# A helical minibinder against a MarR family regulator

The surface covered by this binder is mostly helical: a strip of alanine and methionine side chains, with arginines at both ends and polar residues between. It belongs to a MarR family transcriptional regulator from Actinomycetota, and the sequence may represent only one domain of the protein.

Target sequence: MTDTRWLTDEQQRAWRRFAAVMMQLPSALDTQLQQDAHITHFGYWVLAMLSERPGRSARMSELAALANGSQSRLSHLVARLEERGWVRRERTPDDGRGYVAVLTDEGYTKVVETAPGHVDKVRSLVFDALTPEQVVQLADISATILARLSPTPTPTLPASPHPDQGPCRRSRANGRGFEIKARPFALDRQQGP

Starting binder, 63 residues: SKEAKRKADAIMAVLMYIQIKLQEAVDDLVMAGDESEEAKLLKKINKDFKKGNKKAMKGWVEL

Backbone model:
Amino acid sequence: MTDTRWLTDEQQRAWRRFAAVMMQLPSALDTQLQQDAHITHFGYWVLAMLSERPGRSARMSELAALANGSQSRLSHLVARLEERGWVRRERTPDDGRGYVAVLTDEGYTKVVETAPGHVDKVRSLVFDALTPEQVVQLADISATILARLSPTPTPTLPASPHPDQGPCRRSRANGRGFEIKARPFALDRQQGP
Amino acid sequence: SKEAKRKADAIMAVLMYIQIKLQEAVDDLVMAGDESEEAKLLKKINKDFKKGNKKAMKGWVEL
Repeated sequence: MTDTRWLTDEQQRAWRRFAAVMMQLPSALDTQLQQDAHITHFGYWVLAMLSERPGRSARMSELAALANGSQSRLSHLVARLEERGWVRRERTPDDGRGYVAVLTDEGYTKVVETAPGHVDKVRSLVFDALTPEQVVQLADISATILARLSPTPTPTLPASPHPDQGPCRRSRANGRGFEIKARPFALDRQQGP
Repeated sequence: SKEAKRKADAIMAVLMYIQIKLQEAVDDLVMAGDESEEAKLLKKINKDFKKGNKKAMKGWVEL
């Protein structure tokens, strides 16, 4: 048995607070979305991500990668979003064997109608409680940790302005980043003694 | 004591893991439109479990 390099007391205090936030924040945001918009947090993320992509579409394989590779959960989610009229699946132009998930006009409207309330909740829970310095620190700390976990896809926003219906970028979390809260928790958890 | 803190951390990790898996299961049922009595029970269990964990985390972060 090798000795465990336990966290210091200071590191443990920081870890407990960080871990509690990672558990409680997604739960609070999911509650807000289900109450106000009748959509789960994961469902909203898929719609919001599609809304910012060229053609408001993504291959199912690309969506699965953003959902931490949980293809079963993604397939069920997309089927439900399609039943609600917010997404449709189309065959790829090449051979028709793969599918592309496409945000419908109704799905886009759903994102636009839902985003303000969701942004208000994120602001209320996180940013209203922080100083401007703490916001900068949060961004830097998060970027440092994300670099260790996996390269985060850096979405290439359109180089030229799209005269779209609004900048929803600040109001949404990337789908991959959100699932990291749940998975790094389970993977990083030290099992004592 | 140091050992008590380590035991608390270990238990909290287990509770957090369970919360994640429970939420995943409930999300799958919601997206499937499952309105069975079993699904309703699991949703209630999830809600109560999250509430209990929230209370536990308040004390735990101060250790």

The binder has two helices. Its Met16, Gln19, Ile20 and Met57 gather around target Met23, while its Asp9, Trp60, Val61 and Glu62 meet target Arg16 and Arg17. At the other end, binder Asp27 and Asp28 pair with target Arg73, and binder Met31 rests on target Leu77.

All structures here are predicted, and every effect reflects a computed interface score rather than a measurement. Each step applies mutations to the running best binder, initially the starting design, and is compared with it.

## Step 1: A10V, Y17F

Binder Ala10 and Tyr17, both in the first helix, have no steady contact with the target. The variant is about level with the running best and is not kept. Neither new side chain engages the target, which may explain the tolerance, although the binder shifts and its Asp28 loses the salt bridge to target Arg73.

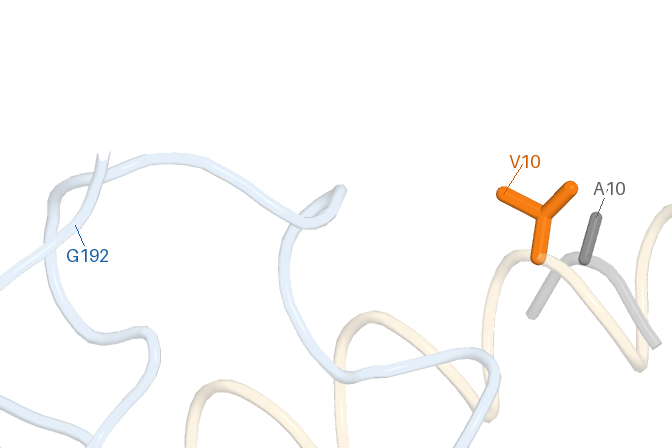
A10V is shown with target Gly192; close-ups have the old side chain in gray, the new one in orange and target residues in blue. These views use one predicted model apiece and draw its polar contacts as dashes; the text goes by what most predictions agree on, which may be fewer bonds.

## Step 2: A10S, L63I

Binder Ala10 is out of contact, and the terminal Leu63 only grazes target Arg16. The score hardly changes, so the running best stands. In a shifted pose, Ile63 packs against that arginine and forms a backbone hydrogen bond with it, without a net benefit.

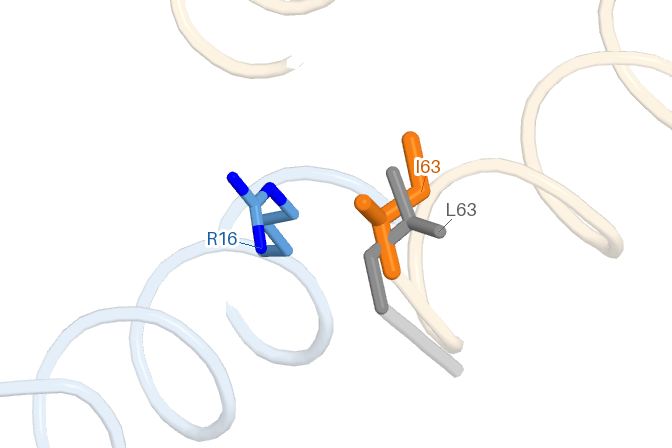
L63I is shown beside target Arg16.

## Step 3: Q19N, E24V, M31N, M57R

Binder Gln19 lies against target Met23, and Met57 covers target Ala20, Met23 and Gln24. Binder Glu24 brushes target Arg73, while Met31 packs on target Leu77 and makes a backbone hydrogen bond with target Arg80.

This combination is far inferior by the score and is discarded. The prediction finds no reliable placement. A charged arginine over the nonpolar strip is a plausible cause, but the four mutations cannot be separated.

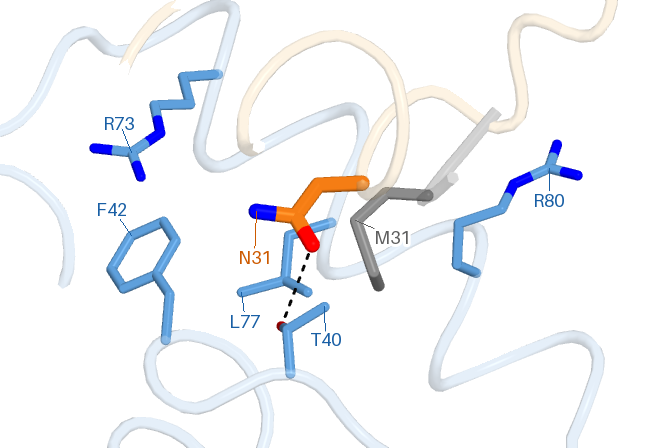
M31N is shown with target Thr40, Phe42, Arg73, Leu77 and Arg80.

## Step 4: Y17W, L63F

Larger aromatics replace binder Tyr17, which has no steady partner, and Leu63, at the edge of target Arg16. The result is effectively a tie, and neither is kept. The pose moves and Phe63 packs against the arginine, while Trp17 stays out of contact. Both positions seem to have room to spare.

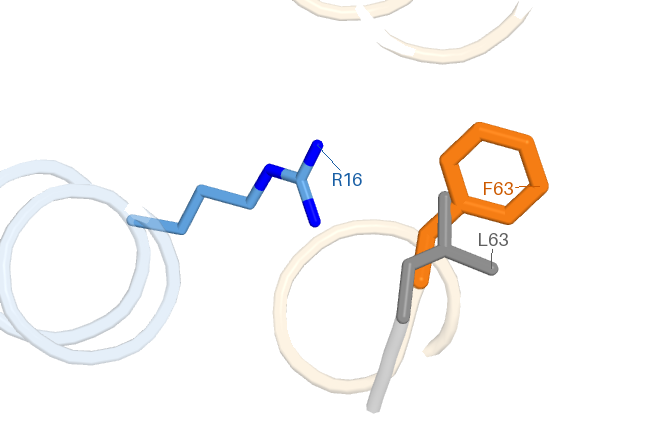
L63F is shown next to target Arg16.

## Step 5: M16R, Y17R, M31S, L63F

Binder Met16 covers target Ala19 and Met23, and Met31 sits on target Leu77; Tyr17 and Leu63 contribute little contact. By the score the variant is far inferior, and it is dropped. No dependable pose emerges. Since L63F was tolerated in step 4, suspicion falls on the added charges and the loss of two packing methionines.

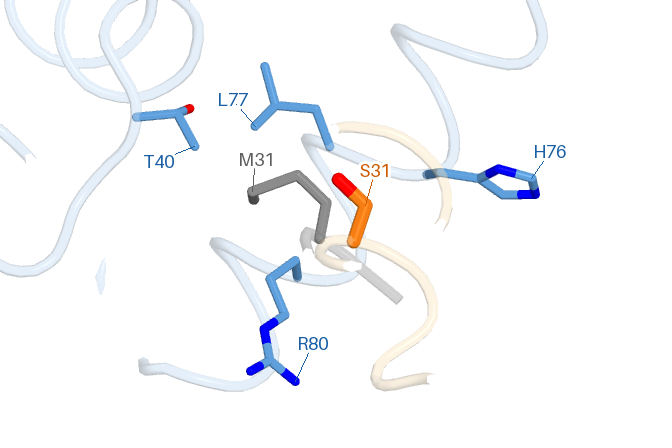
M31S is shown among target Thr40, His76, Leu77 and Arg80.

## Step 6: L29A, A32G, E35D, M57Q

Binder Leu29 and loop residue Glu35 have no steady target partners. Binder Ala32 makes a backbone hydrogen bond with target Arg80, and Met57 spans target Ala20, Met23 and Gln24.

The score is essentially unchanged, as is the running best. In the shifted pose, Gly32 hardly reaches Arg80. Binder Gln57 keeps the Ala20 contact and hydrogen-bonds to Gln24, perhaps offsetting the lost packing on Met23.

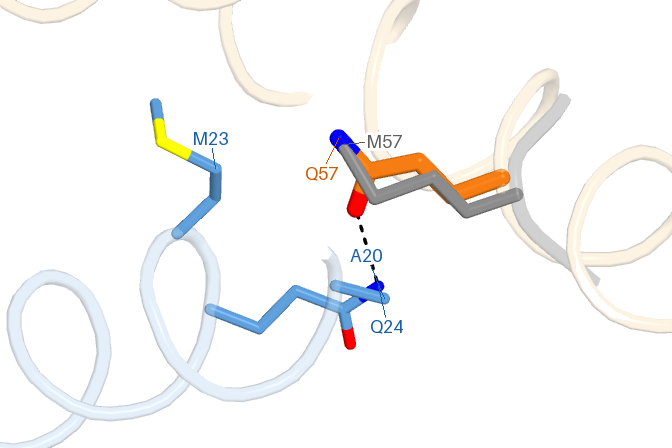
M57Q is shown with target Ala20, Met23 and Gln24.

## Step 7: Y17V, Q19M, G33H, E62N

Binder Tyr17 is out of contact, Gln19 touches target Met23, loop residue Gly33 skims target Arg80, and Glu62 forms a salt bridge with target Arg17. This set comes out about even and is not adopted. The pose shifts, with Met19 still on Met23, His33 engaging target Arg84, and Asn62 hydrogen-bonding to Arg17. A negative charge at binder position 62 appears dispensable.

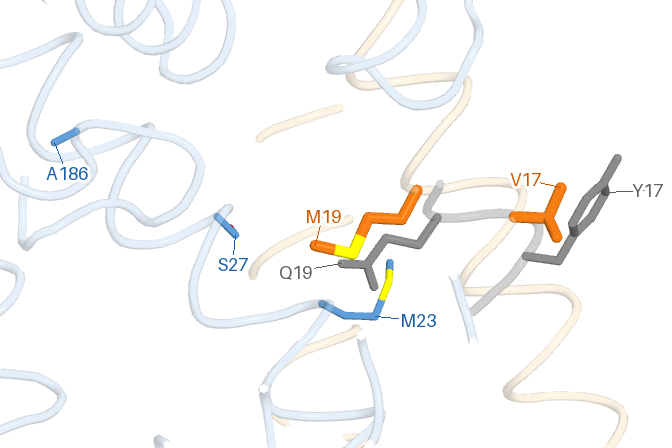
Q19M and Y17V are shown with target Met23, Ser27 and Ala186.

## Step 8: M16Q, E62F

These mutations replace binder Met16, which lies on target Ala19 and Met23, and Glu62, the partner of target Arg17. The pair is far inferior by the score and is rejected, with no trustworthy pose to inspect. A polar amide may suit the nonpolar strip poorly, and phenylalanine cannot replace the polar link to Arg17. Either could be responsible.

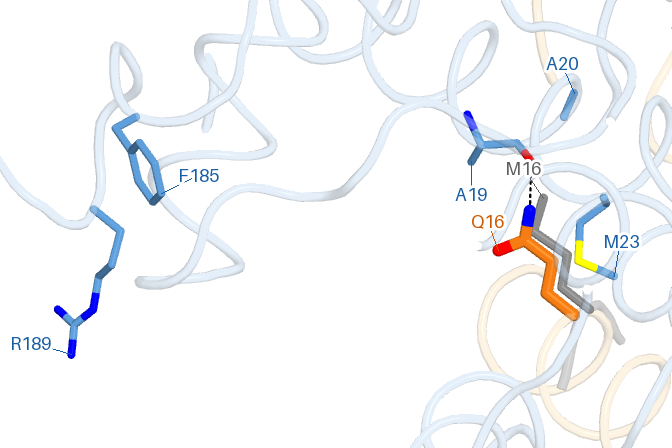
M16Q is shown with target Ala19, Ala20, Met23, Phe185 and Arg189.

## Step 9: M31Q, W60M

Binder Met31 contacts target Leu77 and Arg80, while Trp60 lies against target Arg16 and Ala19. The score marks this variant as far inferior, so it is set aside. Its placement is uncertain. Both ends of the interface change together, and losing the broad tryptophan ring against the arginine is one possible explanation.

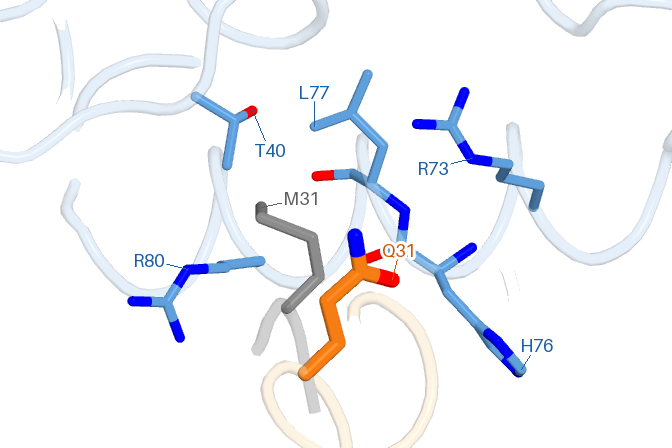
M31Q is shown with target Thr40, Arg73, His76, Leu77 and Arg80.

## Step 10: K5R, V30D, V61A, E62L

Binder Lys5 lightly touches target Arg16, and Val30 lightly touches target Thr40 and Arg80. Binder Val61 packs on target Arg16 and Arg17, and Glu62 pairs with the latter.

The design is far inferior by the score and goes no further. It has no credible pose. Shrinking Val61 while making position 62 nonpolar may undermine the contacts with the arginine pair, though the new charge at binder position 30 could also matter.

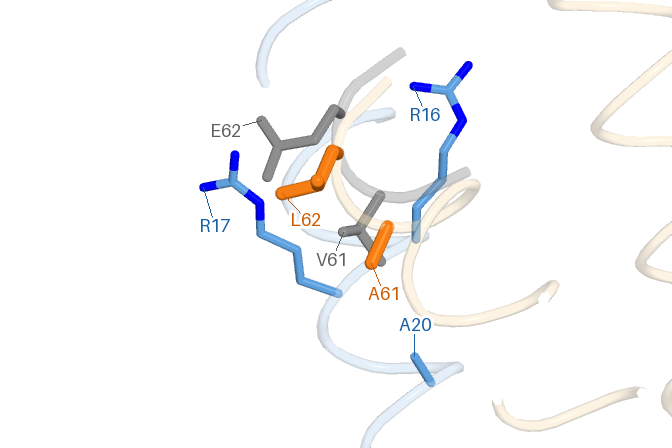
V61A and E62L are shown with target Arg16, Arg17 and Ala20.

## Step 11: L29V, A32G

Near the end of the first helix, binder Leu29 has no steady target contact, and Ala32 shares a backbone hydrogen bond with target Arg80. This pair is superior by the score and becomes the running best.

Val29 stays out of contact and Gly32 only grazes Arg80, but the binder repositions. Its Gln23 hydrogen-bonds to target Asp30, and its Glu24 takes over from Asp28 in pairing with target Arg73. The benefit is probably indirect. A32G was also part of the tie in step 6, so it cannot be credited alone.

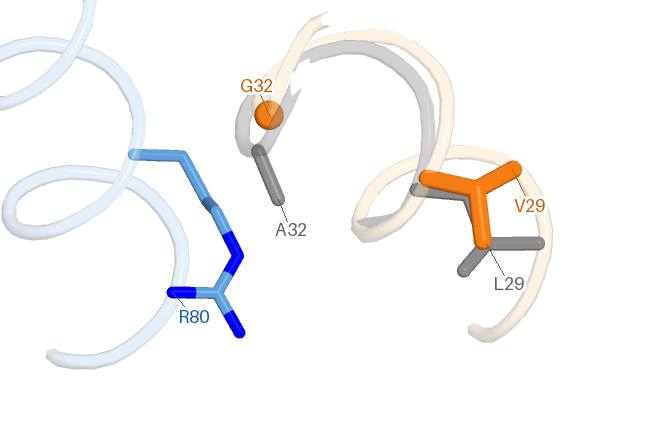
A32G and L29V are shown with target Arg80, with the old binder laid onto the new pose.

## Step 12: M16W, M31E

Binder Met16 covers target Ala19 and Met23. Binder Met31 now nestles among target Ile39, Thr40, Gly43, Leu77 and Arg80, with a backbone hydrogen bond to target Arg84. Far inferior by the score, the variant is abandoned.

Binder Trp16 reaches target Met22 and Met23, but the pose shifts and binder Gln19 and Ile20 leave Met23, suggesting that the ring is too bulky. Binder Glu31 hydrogen-bonds to Thr40, yet brings a charge against nonpolar Leu77, which may also be costly.

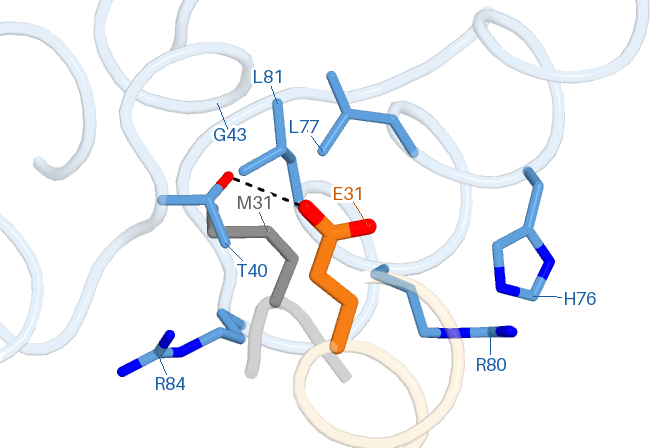
M31E is shown among target Thr40, Gly43, His76, Leu77, Arg80, Leu81 and Arg84.

## Step 13: D9E, A13N, Q23N, K43R

Binder Asp9 bonds with target Gln12 and Arg16, and Gln23 with target Asp30. Binder Ala13 grazes target Phe185, and Lys43 has no steady partner. The set is inferior by the score and is not retained.

Glu9 keeps the salt bridge but loses Gln12, the shorter Asn23 misses Asp30, and binder Glu24 loses its salt bridge to target Arg73. These polar contacts seem to depend on side-chain length as well as chemistry.

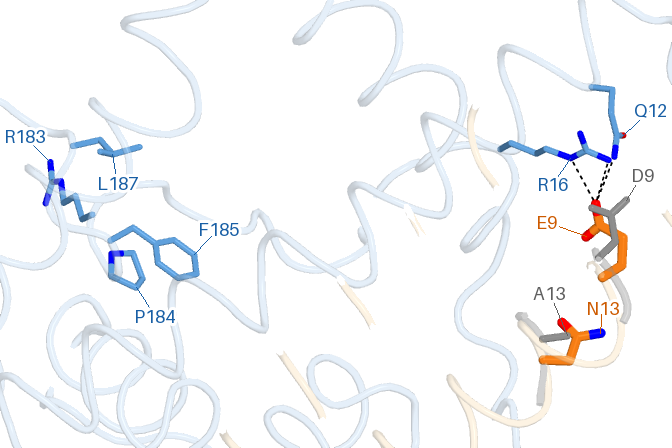
D9E and A13N are shown with target Gln12, Arg16, Arg183, Pro184, Phe185 and Leu187.

## Step 14: R6H, Y17L, K50W, K54R

Binder Arg6 and Tyr17 are out of contact, and Lys54 brushes target Gln24. Binder Lys50 lies on target Ser27 and pairs with target Asp30. The outcome is far inferior by the score, leaving the running best in place.

Only Trp50 changes the contacts appreciably, spreading over target Met23, Gln24 and Ser27 and giving up the salt bridge. A large ring may fit this polar spot badly, though it is not tested alone.

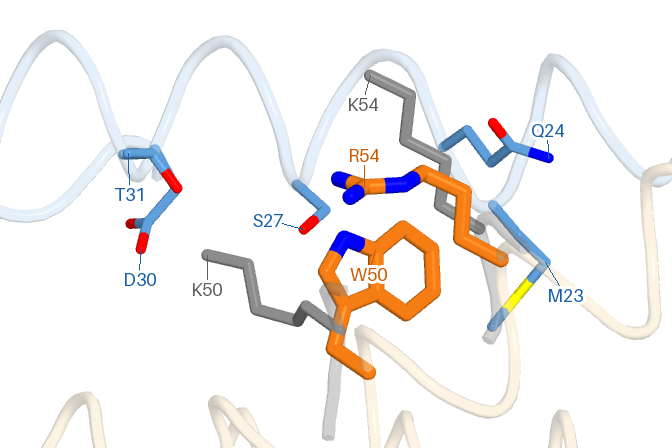
K50W and K54R are shown with target Met23, Gln24, Ser27, Asp30 and Thr31.

## Step 15: M31N, G52K

Binder Met31 occupies the pocket beside target Thr40 and Leu77, while Gly52 in the second helix has no steady contact. The score finds this variant superior, and both mutations carry forward.

Binder Asn31 hydrogen-bonds to the backbone and side chain of Thr40 and packs on target Leu77 and Leu81. A short, neutral amide seems to suit this partly polar pocket. Binder Lys52 stays out of contact but may steady the helix better than glycine. M31N also appeared in the far inferior step 3, so its value probably depends on the surrounding sequence.

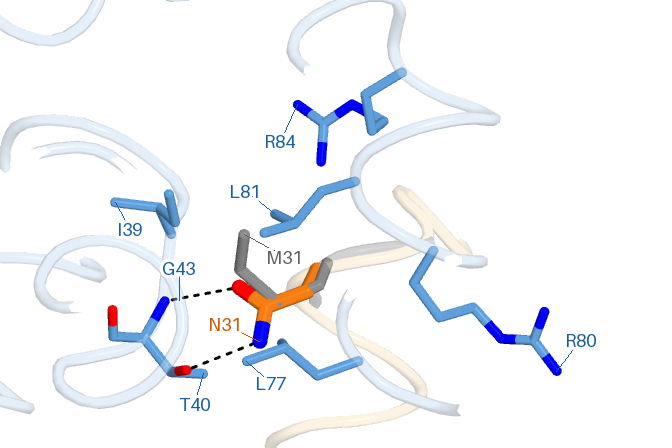
M31N is shown among target Ile39, Thr40, Gly43, Leu77, Arg80, Leu81 and Arg84.

## Step 16: I20H, V61Q

Binder Ile20 packs on target Met23, and Val61 rests against target Arg16 and Arg17, with a backbone hydrogen bond to the latter. The pair is inferior by the score and is left behind. His20 loses Met23, while Gln61 trades Arg16 for target Ala20 and loses the backbone bond. Binder Met16 also leaves target Ala19. Looser packing along this stretch is a likely cause.

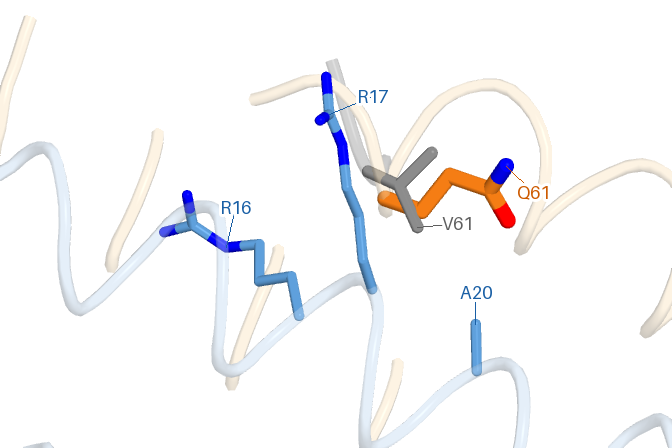
V61Q is shown with target Arg16, Arg17 and Ala20.

## Step 17: I20T, K50E

Binder Ile20 touches target Met23, and Lys50 bonds with target Ser27, Asp30 and Thr31. There is no appreciable change in score, and the running best remains. Thr20 scarcely reaches Met23, and Glu50 has just a hydrogen bond to Ser27. The contacts do not explain this tolerance, but it argues against the lost salt bridge as the whole explanation for step 14.

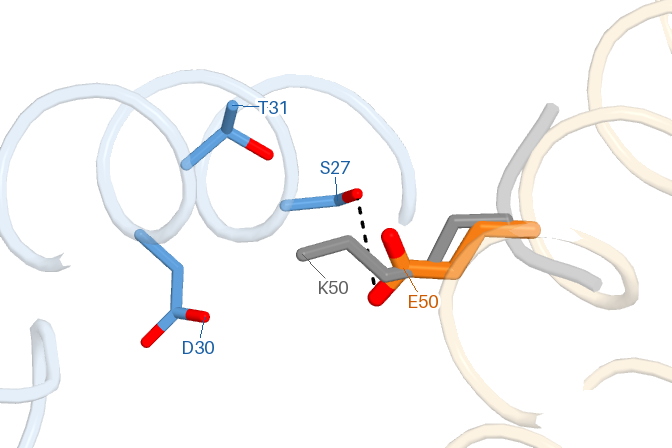
K50E is shown with target Ser27, Asp30 and Thr31.

## Step 18: E35D, N46L, N53L, E62Q

Binder Glu35 in the loop, and Asn46 and Asn53 in the second helix, have no steady target contacts. Binder Glu62 pairs with target Arg17. This design is superior by the score and becomes the running best.

Binder Leu53 joins the packing around target Met23, and Leu46 grazes target Asp30 and Gln34. Asp35 remains out of contact, and Gln62 releases Arg17. Added nonpolar cover on Met23 is a plausible gain, as is leucine's greater helix propensity, but no mutation is isolated.

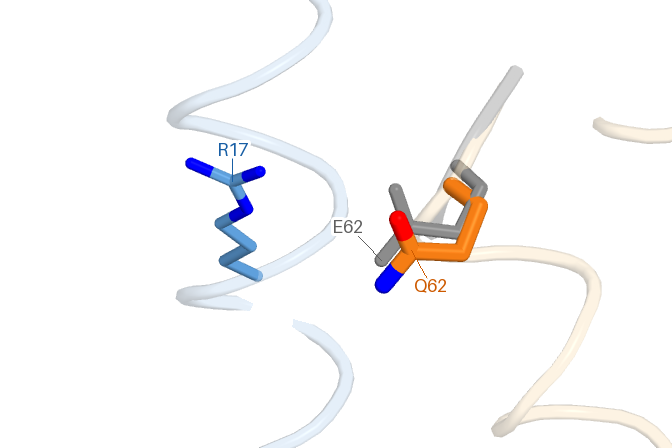
E62Q is shown near target Arg17.

## The resulting design

The overall best comes from step 18 and carries L29V, M31N, A32G, E35D, N46L, G52K, N53L and E62Q. It is far superior to the start by the score, and its interface is predicted with confidence.

Final binder: SKEAKRKADAIMAVLMYIQIKLQEAVDDVVNGGDDSEEAKLLKKILKDFKKKLKKAMKGWVQL

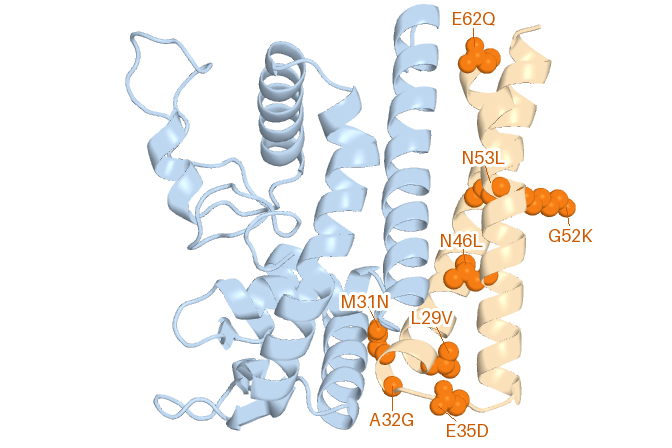
The whole final complex is shown with the target in pale blue, the binder in pale orange and side chains that differ from the start as orange spheres.

## What the predictions favor against this target

The predictions favor flexible, mostly nonpolar cover around target Met23, supplied by binder Met16, Gln19, Ile20, Leu53 and Met57. Every variant replacing Met16 is far inferior, although each carries other mutations. Binder positions 20 and 57 accept threonine and glutamine respectively, whereas histidine at 20 and arginine at 57 occur only in inferior designs.

At target Arg16 and Arg17, the favored arrangement is a salt bridge from binder Asp9, with packing from Trp60 and Val61. Binder position 62 can be neutral and polar, but its nonpolar replacements appear only in far inferior variants.

At the other end, binder Glu24 and Asp27 pair with target Arg73, and Asp28 with target Arg80. The pocket at target Thr40 and Leu77 accommodates methionine or, in the best design, a hydrogen-bonding asparagine at binder position 31. Serine, glutamine and glutamate there have no support in these combinations. Between the two ends, binder Gln23 reaches target Asp30, and position 50 accepts lysine or glutamate.

The predictions argue against bulky rings at binder positions 16 and 50, charge over the nonpolar strip, and shortening Gln23. Extra contact at binder position 63 brings no evident gain.